# Reading a Minibinder Interface: Questions on a Dabb Family Protein

The target is a Dabb family protein from Alphaproteobacteria, and the binder is a 78-residue minibinder.

Target sequence: MSFRHITLVRFKPELTEAERLAYATAVIALHRDKGREVAAAPNVGSGPNHYDFAATVDFPDEAAFRAYIASPEHKAYVENFGKPMVDQLAVIQQII

Starting binder sequence: QSAVERILEDYDFGGVLYVLYSLYGDEPSEEAAREFVRNMFDMDLSDEEIDELVDILRNSPNKEELFEEFLEDDERFQ

Co-folded model of the target and the binder:
Amino acid sequence: MSFRHITLVRFKPELTEAERLAYATAVIALHRDKGREVAAAPNVGSGPNHYDFAATVDFPDEAAFRAYIASPEHKAYVENFGKPMVDQLAVIQQII
Amino acid sequence: QSAVERILEDYDFGGVLYVLYSLYGDEPSEEAAREFVRNMFDMDLSDEEIDELVDILRNSPNKEELFEEFLEDDERFQ
Repeated sequence: MSFRHITLVRFKPELTEAERLAYATAVIALHRDKGREVAAAPNVGSGPNHYDFAATVDFPDEAAFRAYIASPEHKAYVENFGKPMVDQLAVIQQII
Repeated sequence: QSAVERILEDYDFGGVLYVLYSLYGDEPSEEAAREFVRNMFDMDLSDEEIDELVDILRNSPNKEELFEEFLEDDERFQ
């Protein structure tokens, strides 16, 4: 079984296309550097209910996910990417 | 720089408390806190370093403030 963490991101409106790409690159890299399965890409849909980007990350279990939220790589992500770039976040975790 | 100082500098201490409380409740025993510290950090810790971290986790005067600040930060779950 895996512990799946899914995020939906709405970016701050002033973000450029290059900054959105940097966000996606950073999120993918931080998880892949730790050997996690990650699938992440921008939204291609339209409408007022759509977010801009989604990431799905599989952890081996809930304990691994909890360690991630306290980790240095998560802290660095929050300071360098989350806080400056994200306007709204929605999250869900699943057992799969 | 000591391993304890690196952990305190590098980790989100509010997040560390969040994980501890999620696993063992908000008043974990010394033994639960030791087990938590032994498994939480990505480094080999001496018994003295474990004891120091357990003391900090159980007795830090600003721990409730740090914990509450962590809970208010939506990005912590990315």

The structures and effects described here are computed, not measured: they are a structural model's likely but untested predictions.

## The C-terminal end of the binder

The starting design is the first parent. Its R76 sits in helix 5, near the C-terminus, where its backbone hydrogen-bonds to target H74. The first mutant carries R76H. Does exchanging a long, charged side chain for a smaller aromatic one matter here?

Prediction: binding is essentially unchanged, and the parent stays as it is. H76 keeps the backbone hydrogen bond to H74. Elsewhere, binder E75 comes to rest near target K83, while binder M40 loses its contact with target A67. The likely reason for the flat result is that the main contact at this position comes from the backbone, which both residues supply.

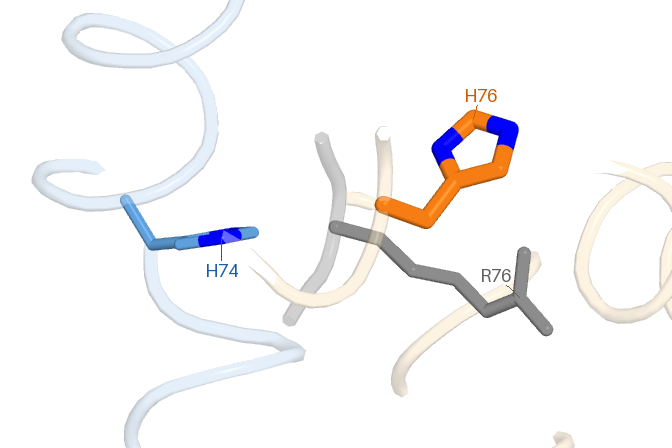
Close-up of R76H, with the old side chain in gray, the new one in orange and target residue H74 in blue. Here and below, any dashes link polar atoms that lie close in one sampled model; the text counts only contacts that most of the models share.

One residue further along helix 5, the parent's F77 makes a backbone hydrogen bond to target H5. The next mutant has F77N, a polar side chain in place of a large aromatic one. What should happen?

Prediction: no real change in affinity is expected, and the parent is kept. N77 makes the same backbone hydrogen bond to H5, and E75 again gains a contact with K83. In this parent, F77 has no listed side-chain packing against the target, so there is probably little for the substitution to disturb.

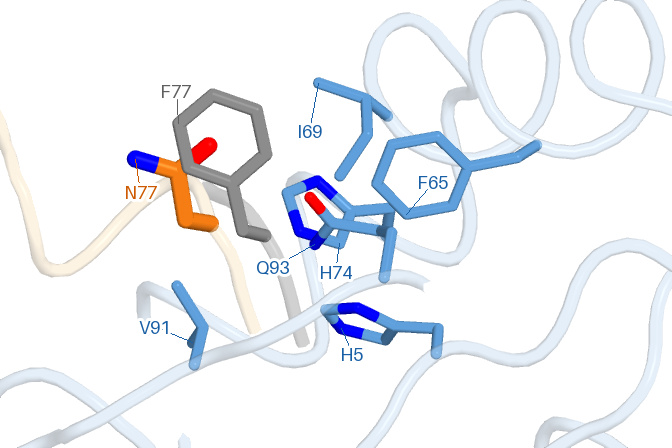
Close-up of F77N, with target residues including H5, I69 and H74.

The last residue, Q78, lies in the terminal loop. Its backbone hydrogen-bonds to target H5 and Y68, its side chain hydrogen-bonds to target Y23 and Y77, and it also touches Y77 and L89. The mutant has Q78W. Is a bulky aromatic group a good exchange for those polar contacts?

Prediction: the trade comes out about even, with predicted binding unchanged and the parent retained. W78 keeps both backbone hydrogen bonds but loses the two made by the side chain. In return it spreads over Y77, V78, G82, K83, V86 and L89. The added aromatic surface may simply offset the lost hydrogen bonds.

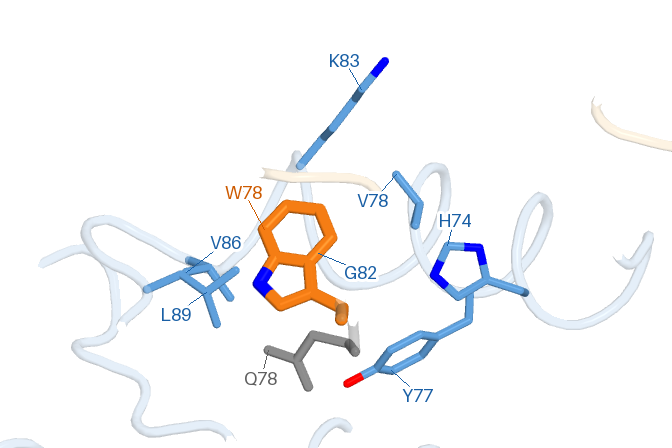
Close-up of Q78W, with target residues including Y77, V78, G82, K83, V86 and L89.

## Helix 5 and the loop after helix 1

D74 is in helix 5, and in the parent it makes only marginal contact with target L89. The mutant has D74Y, which swaps a small negative charge for a large aromatic ring. Does the target have a use for it?

Prediction: the substitution is predicted to improve binding, and this mutant becomes the new parent. Y74 now lies against target I69. Nearby, binder D73 gains a contact with V78 but also sits close to the like-charged E79, and F77 forms a backbone hydrogen bond to Y77. An aromatic side chain probably suits nonpolar I69 better than a charged one does.

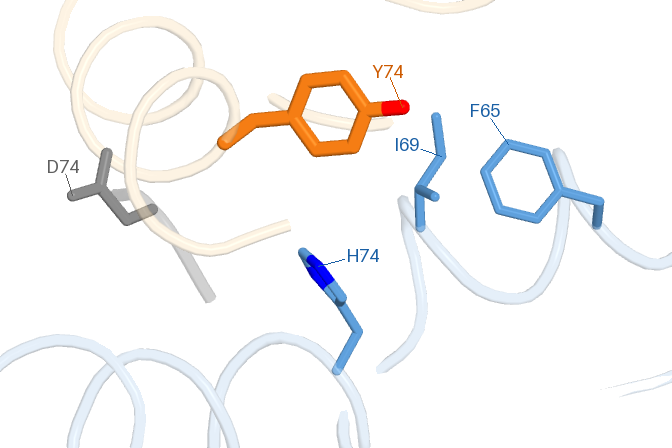
Close-up of D74Y, with the old binder laid onto the new pose and target residues F65, I69 and H74.

Next door, the parent's D73 forms a salt bridge with target K83. It also touches V78 and lies near E79, which carries the same charge. The mutant has D73W. Which matters more here, the acid or a larger contact surface?

Prediction: a large loss. The model no longer finds a dependable placement for the binder, so W73 has no contacts worth interpreting, and the parent stands. Tryptophan cannot form the salt bridge with K83, which is a plausible reason for the drop.

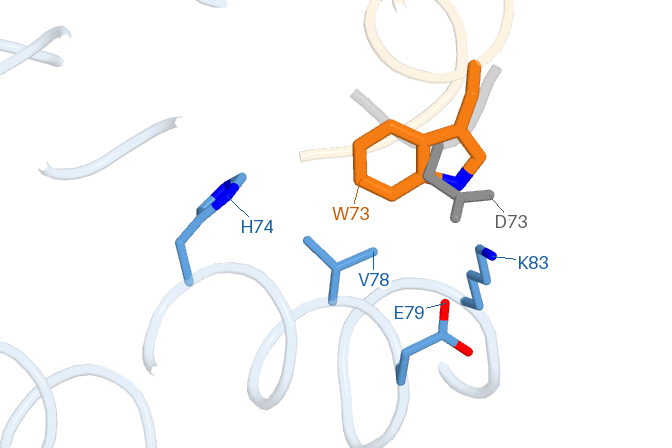
Close-up of D73W, with target residues H74, V78, E79 and K83.

The next mutant combines D12Q + Y74M + F77N. In the parent, D12, in the loop after helix 1, pairs backbone to backbone with target A70 and touches K75. Y74 rests on I69. F77 makes a backbone hydrogen bond to Y77 and now also packs against V78, G82, K83 and V86. Can all three be exchanged at once?

Prediction: binding is severely impaired, again without a reliable pose, and the parent is unchanged. The three substitutions arrive together, so the loss cannot be assigned to any one of them. F77N alone was neutral earlier, but in a parent where F77 had no listed packing. One possible contributor is the loss of two aromatic side chains from the same helix.

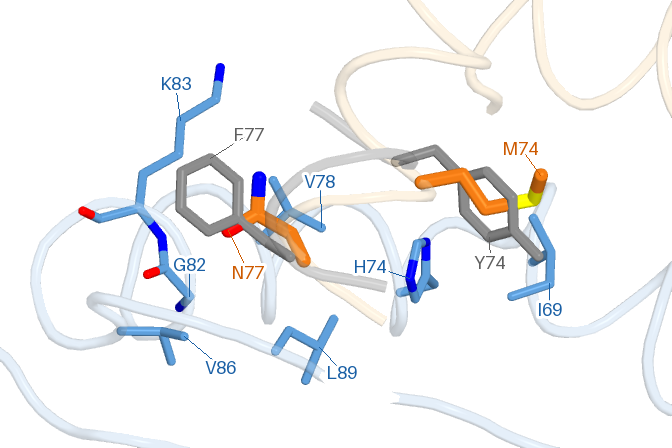
Close-up of F77N and Y74M, with target residues including I69, V78, G82, K83 and V86.

Back at the terminal loop, the parent's Q78 touches target H5, L89 and V91, and its backbone hydrogen-bonds to H74. The mutant has Q78S, a shorter side chain that is still polar. Is less reach a handicap?

Prediction: a gain, and the mutant becomes the parent. S78 makes a backbone hydrogen bond to H5, and its side chain hydrogen-bonds to H74 and rests against it. The contacts with L89 and V91 disappear, while binder E9 gains a backbone hydrogen bond to K75. A small polar residue may fit better than a longer one beside these two histidines.

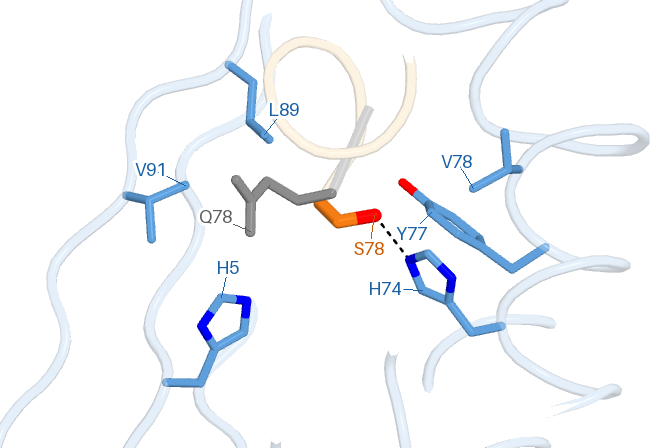
Close-up of Q78S, with target residues including H5, H74, L89 and V91.

Another triple mutant carries D12N + D73E + E75L. In the parent, D12 pairs with the backbone of A70 and touches K75. D73 bridges to K83, touches V78 and lies near like-charged E79. E75 only grazes L89. What does this set do together?

Prediction: the combination is expected to enhance affinity, and it becomes the parent. N12 keeps both of its predecessor's contacts, E73 keeps the salt bridge to K83, and L75 makes a marginal contact with I69. Y74 shifts from F65 and I69 to V78 and E79, hydrogen-bonding to the latter, and the backbone bond from F77 to Y77 is lost. E73 is no longer listed close to E79, so reduced charge repulsion may help, but the trial cannot divide the credit among the three.

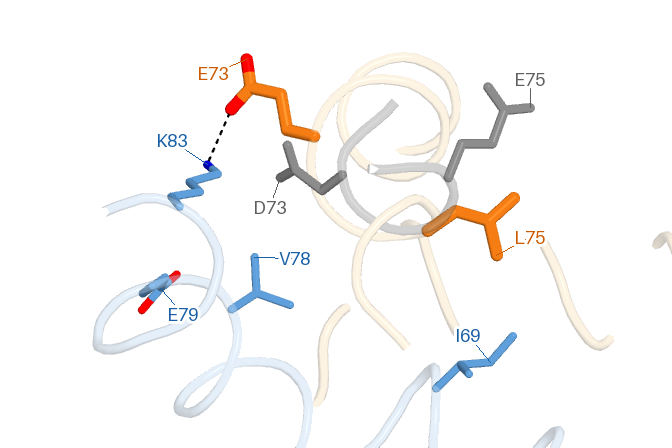
Close-up of D73E and E75L, with target residues I69, V78, E79 and K83.

## Helix 5 and the final residue

In the current parent, F77 packs against target V78, G82, K83 and V86, and its backbone hydrogen-bonds to H74. The mutant has F77Y, which adds a hydroxyl group to the ring. Does that alter the balance?

Prediction: predicted binding is about the same, so the parent remains. Y77 packs against the same four residues, and its backbone bond moves to target Y77. S78 now hydrogen-bonds to H74 and loses its side-chain bond to H5 and its backbone bond to Y68. The two aromatic rings are similar in size, which may be why they perform alike.

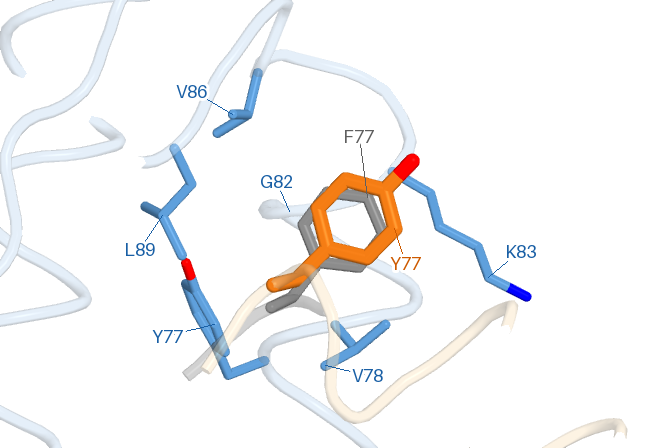
Close-up of F77Y, with target residues including V78, G82, K83 and V86.

R76 now has only a faint contact with target L89. The mutant has R76Y. Is an aromatic residue more useful at this spot?

Prediction: no meaningful change, and the parent is kept. Y76 packs against L89, and its side chain hydrogen-bonds to that residue's backbone. These contacts look favorable on paper, yet no predicted gain follows, and the contact list does not explain why.

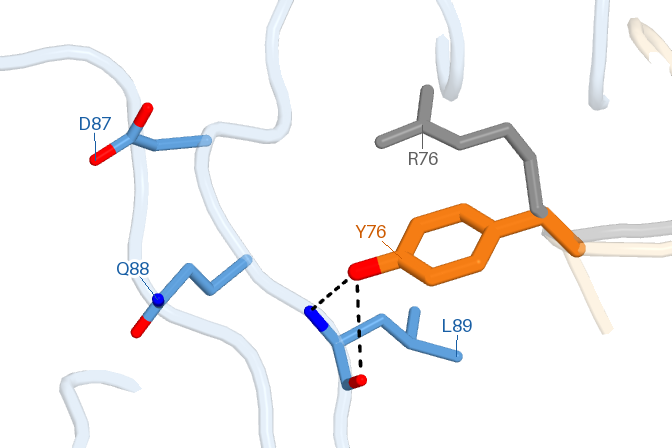
Close-up of R76Y, with target residues D87, Q88 and L89.

E73, in helix 5, holds the salt bridge to target K83. The mutant has E73M, a side chain of similar length but without charge. Is length enough?

Prediction: the substitution is predicted to impair binding, and the parent stays. M73 still lies against K83, but the salt bridge is gone. Losing a negative charge opposite a lysine is the likely cause.

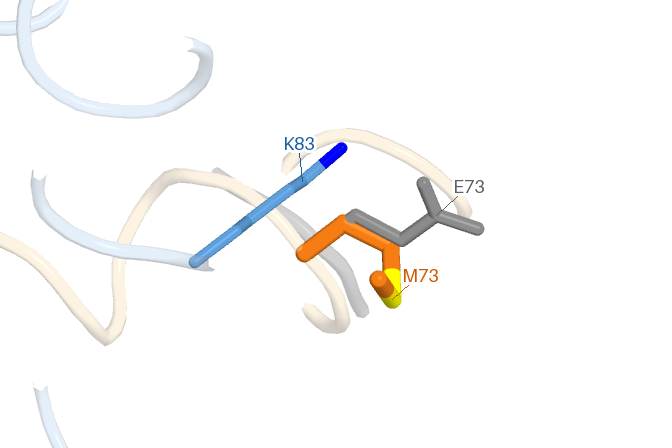
Close-up of E73M, with target residue K83.

S78 makes backbone hydrogen bonds to target H5 and Y68, a side-chain hydrogen bond to H5, and a contact with F65. The mutant has S78H. How does a larger, aromatic but still polar residue fare?

Prediction: affinity is expected to be reduced, and the parent is retained. H78 touches H5, F65 and V91 and keeps the backbone bond to Y68, but both hydrogen bonds to H5 are lost. The added size probably does not make up for them.

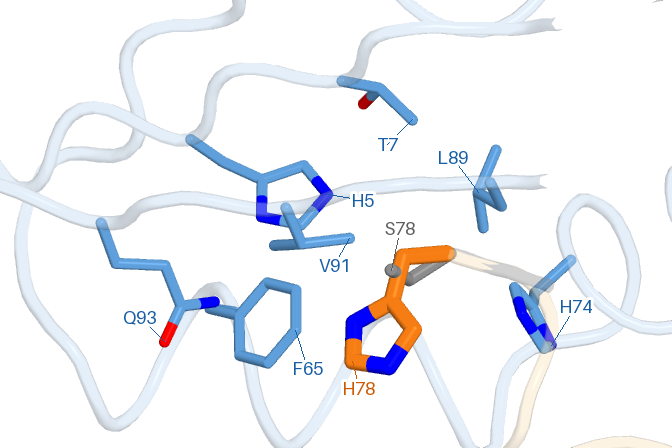
Close-up of S78H, with target residues including H5, F65, H74 and V91.

## Helix 2 and residues away from the target

V19, in helix 2, packs against target R66. The mutant has V19L, one carbon longer and equally nonpolar. Does the extra reach pay?

Prediction: a loss, and the parent stands. L19 touches A63, R66 and A67, binder N12 gains a contact with A70, and Y18 gains a backbone hydrogen bond to R66 as well as packing against it. By contacts alone this looks richer, so the list does not account for the result.

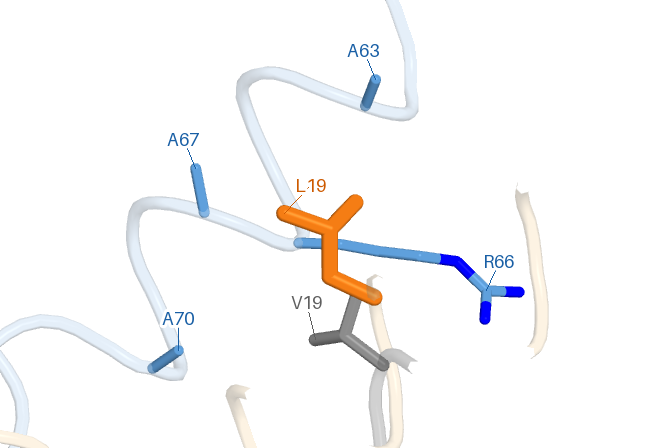
Close-up of V19L, with target residues A63, R66, A67 and A70.

L57 lies in helix 4 and has no steady contact with the target. The mutant has L57F. Can a residue away from the interface make a difference?

Prediction: predicted binding is improved, and the mutant becomes the parent. F57 does not touch the target either. Around the interface, N12 gains A70, V19 gains I69 and Y74 gains K75, while Y18 loses I69, F77 loses its backbone bond to H74 and S78 loses its side-chain bond to H5. These mixed changes do not clearly explain the gain; any effect of F57 on the target must be indirect.

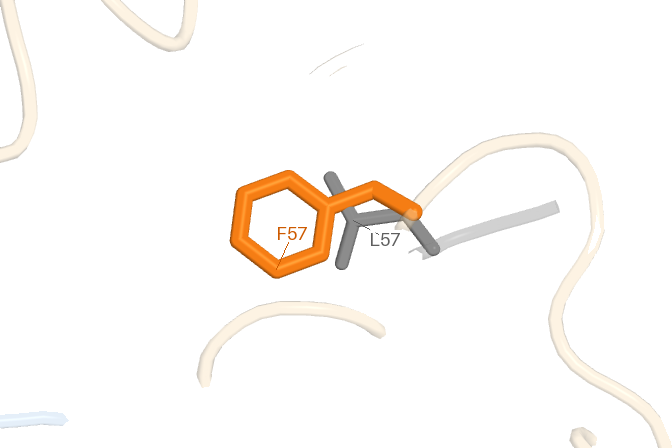
Close-up of L57F, where no target residue is close enough to be drawn.

The next mutant joins L23M + D42N + F70I. In the parent, L23 in helix 2 packs against target R66, D42 sits in a loop without steady target contact, and F70 in helix 5 packs against I69. What is the combined effect?

Prediction: a large loss, leaving the parent in place. M23 has no steady contact, N42 has none either, and I70 only just reaches I69. V19 also loses I69, Y74 loses its packing on E79, and S78 loses its backbone bond to H5. New contacts from E9 to K75 and from Y18 and S22 to R66 do not compensate. Weaker nonpolar packing is a reasonable suspect, though the three substitutions cannot be separated.

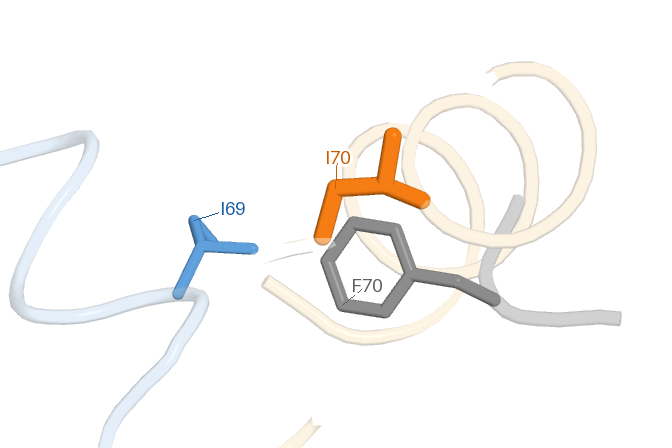
Close-up of F70I, with target residue I69.

S46 is in a loop and has no steady contact with the target. The mutant has S46T, a slightly larger residue that keeps the hydroxyl group. Should binding respond?

Prediction: it stays about the same, and the parent is not replaced. T46 makes no steady target contact either, so a conservative substitution here probably has little to act on.

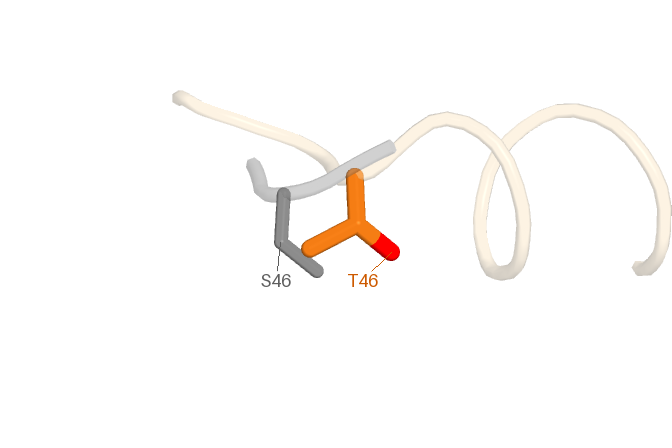
Close-up of S46T, where no target residue is close enough to be drawn.

## The complete interface

The best design overall is the parent carrying D12N + L57F + D73E + D74Y + E75L + Q78S. Its predicted binding is far better than the starting design's, and the model places it with confidence.

Final binder sequence: QSAVERILEDYNFGGVLYVLYSLYGDEPSEEAAREFVRNMFDMDLSDEEIDELVDIFRNSPNKEELFEEFLEEYLRFS

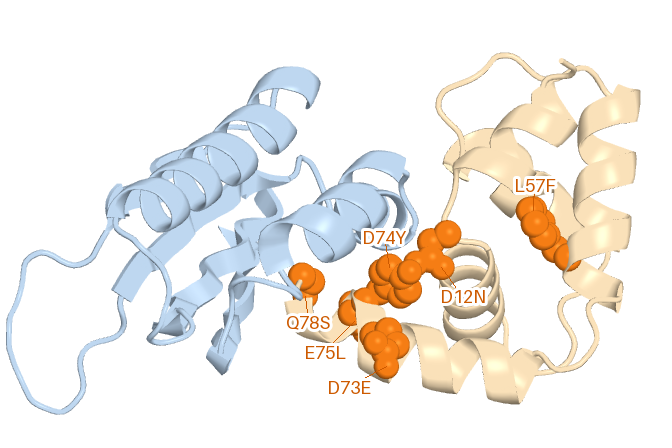
The whole final complex, with the target in pale blue, the binder in pale orange and the side chains that differ from the start as orange spheres.

## What this target wants from a binder

The predictions favor a negative charge at position 73, facing target K83. Aspartate and glutamate both form the salt bridge, whereas methionine weakens predicted binding and tryptophan costs the pose. Glutamate arrived in a group, so its advantage over aspartate remains unproven.

Position 74 favors a tyrosine over an aspartate, and in the final model it reaches K75, V78 and E79. At position 77, phenylalanine and tyrosine perform alike, packing against V78, G82, K83 and V86. Asparagine was neutral there only before that packing appeared, so an aromatic residue is the safer choice.

At position 78, small and polar is favored: serine improves on glutamine, tryptophan only matches glutamine, and histidine falls short of serine. Position 76 tolerates arginine, histidine and tyrosine alike.

On the other side of the interface, V19 and L23 meet target R66, and F70 meets I69. Valine is preferred to leucine at 19, while keeping L23 and F70 is prudent rather than proven, since they were changed only together. Position 12 pairs with A70 through its backbone, and asparagine is accepted there as part of a successful group.

Above all, the predictions advise against giving up the charge opposite K83, or assuming that more contacts mean stronger binding. L57F adds that a residue away from the target can still matter.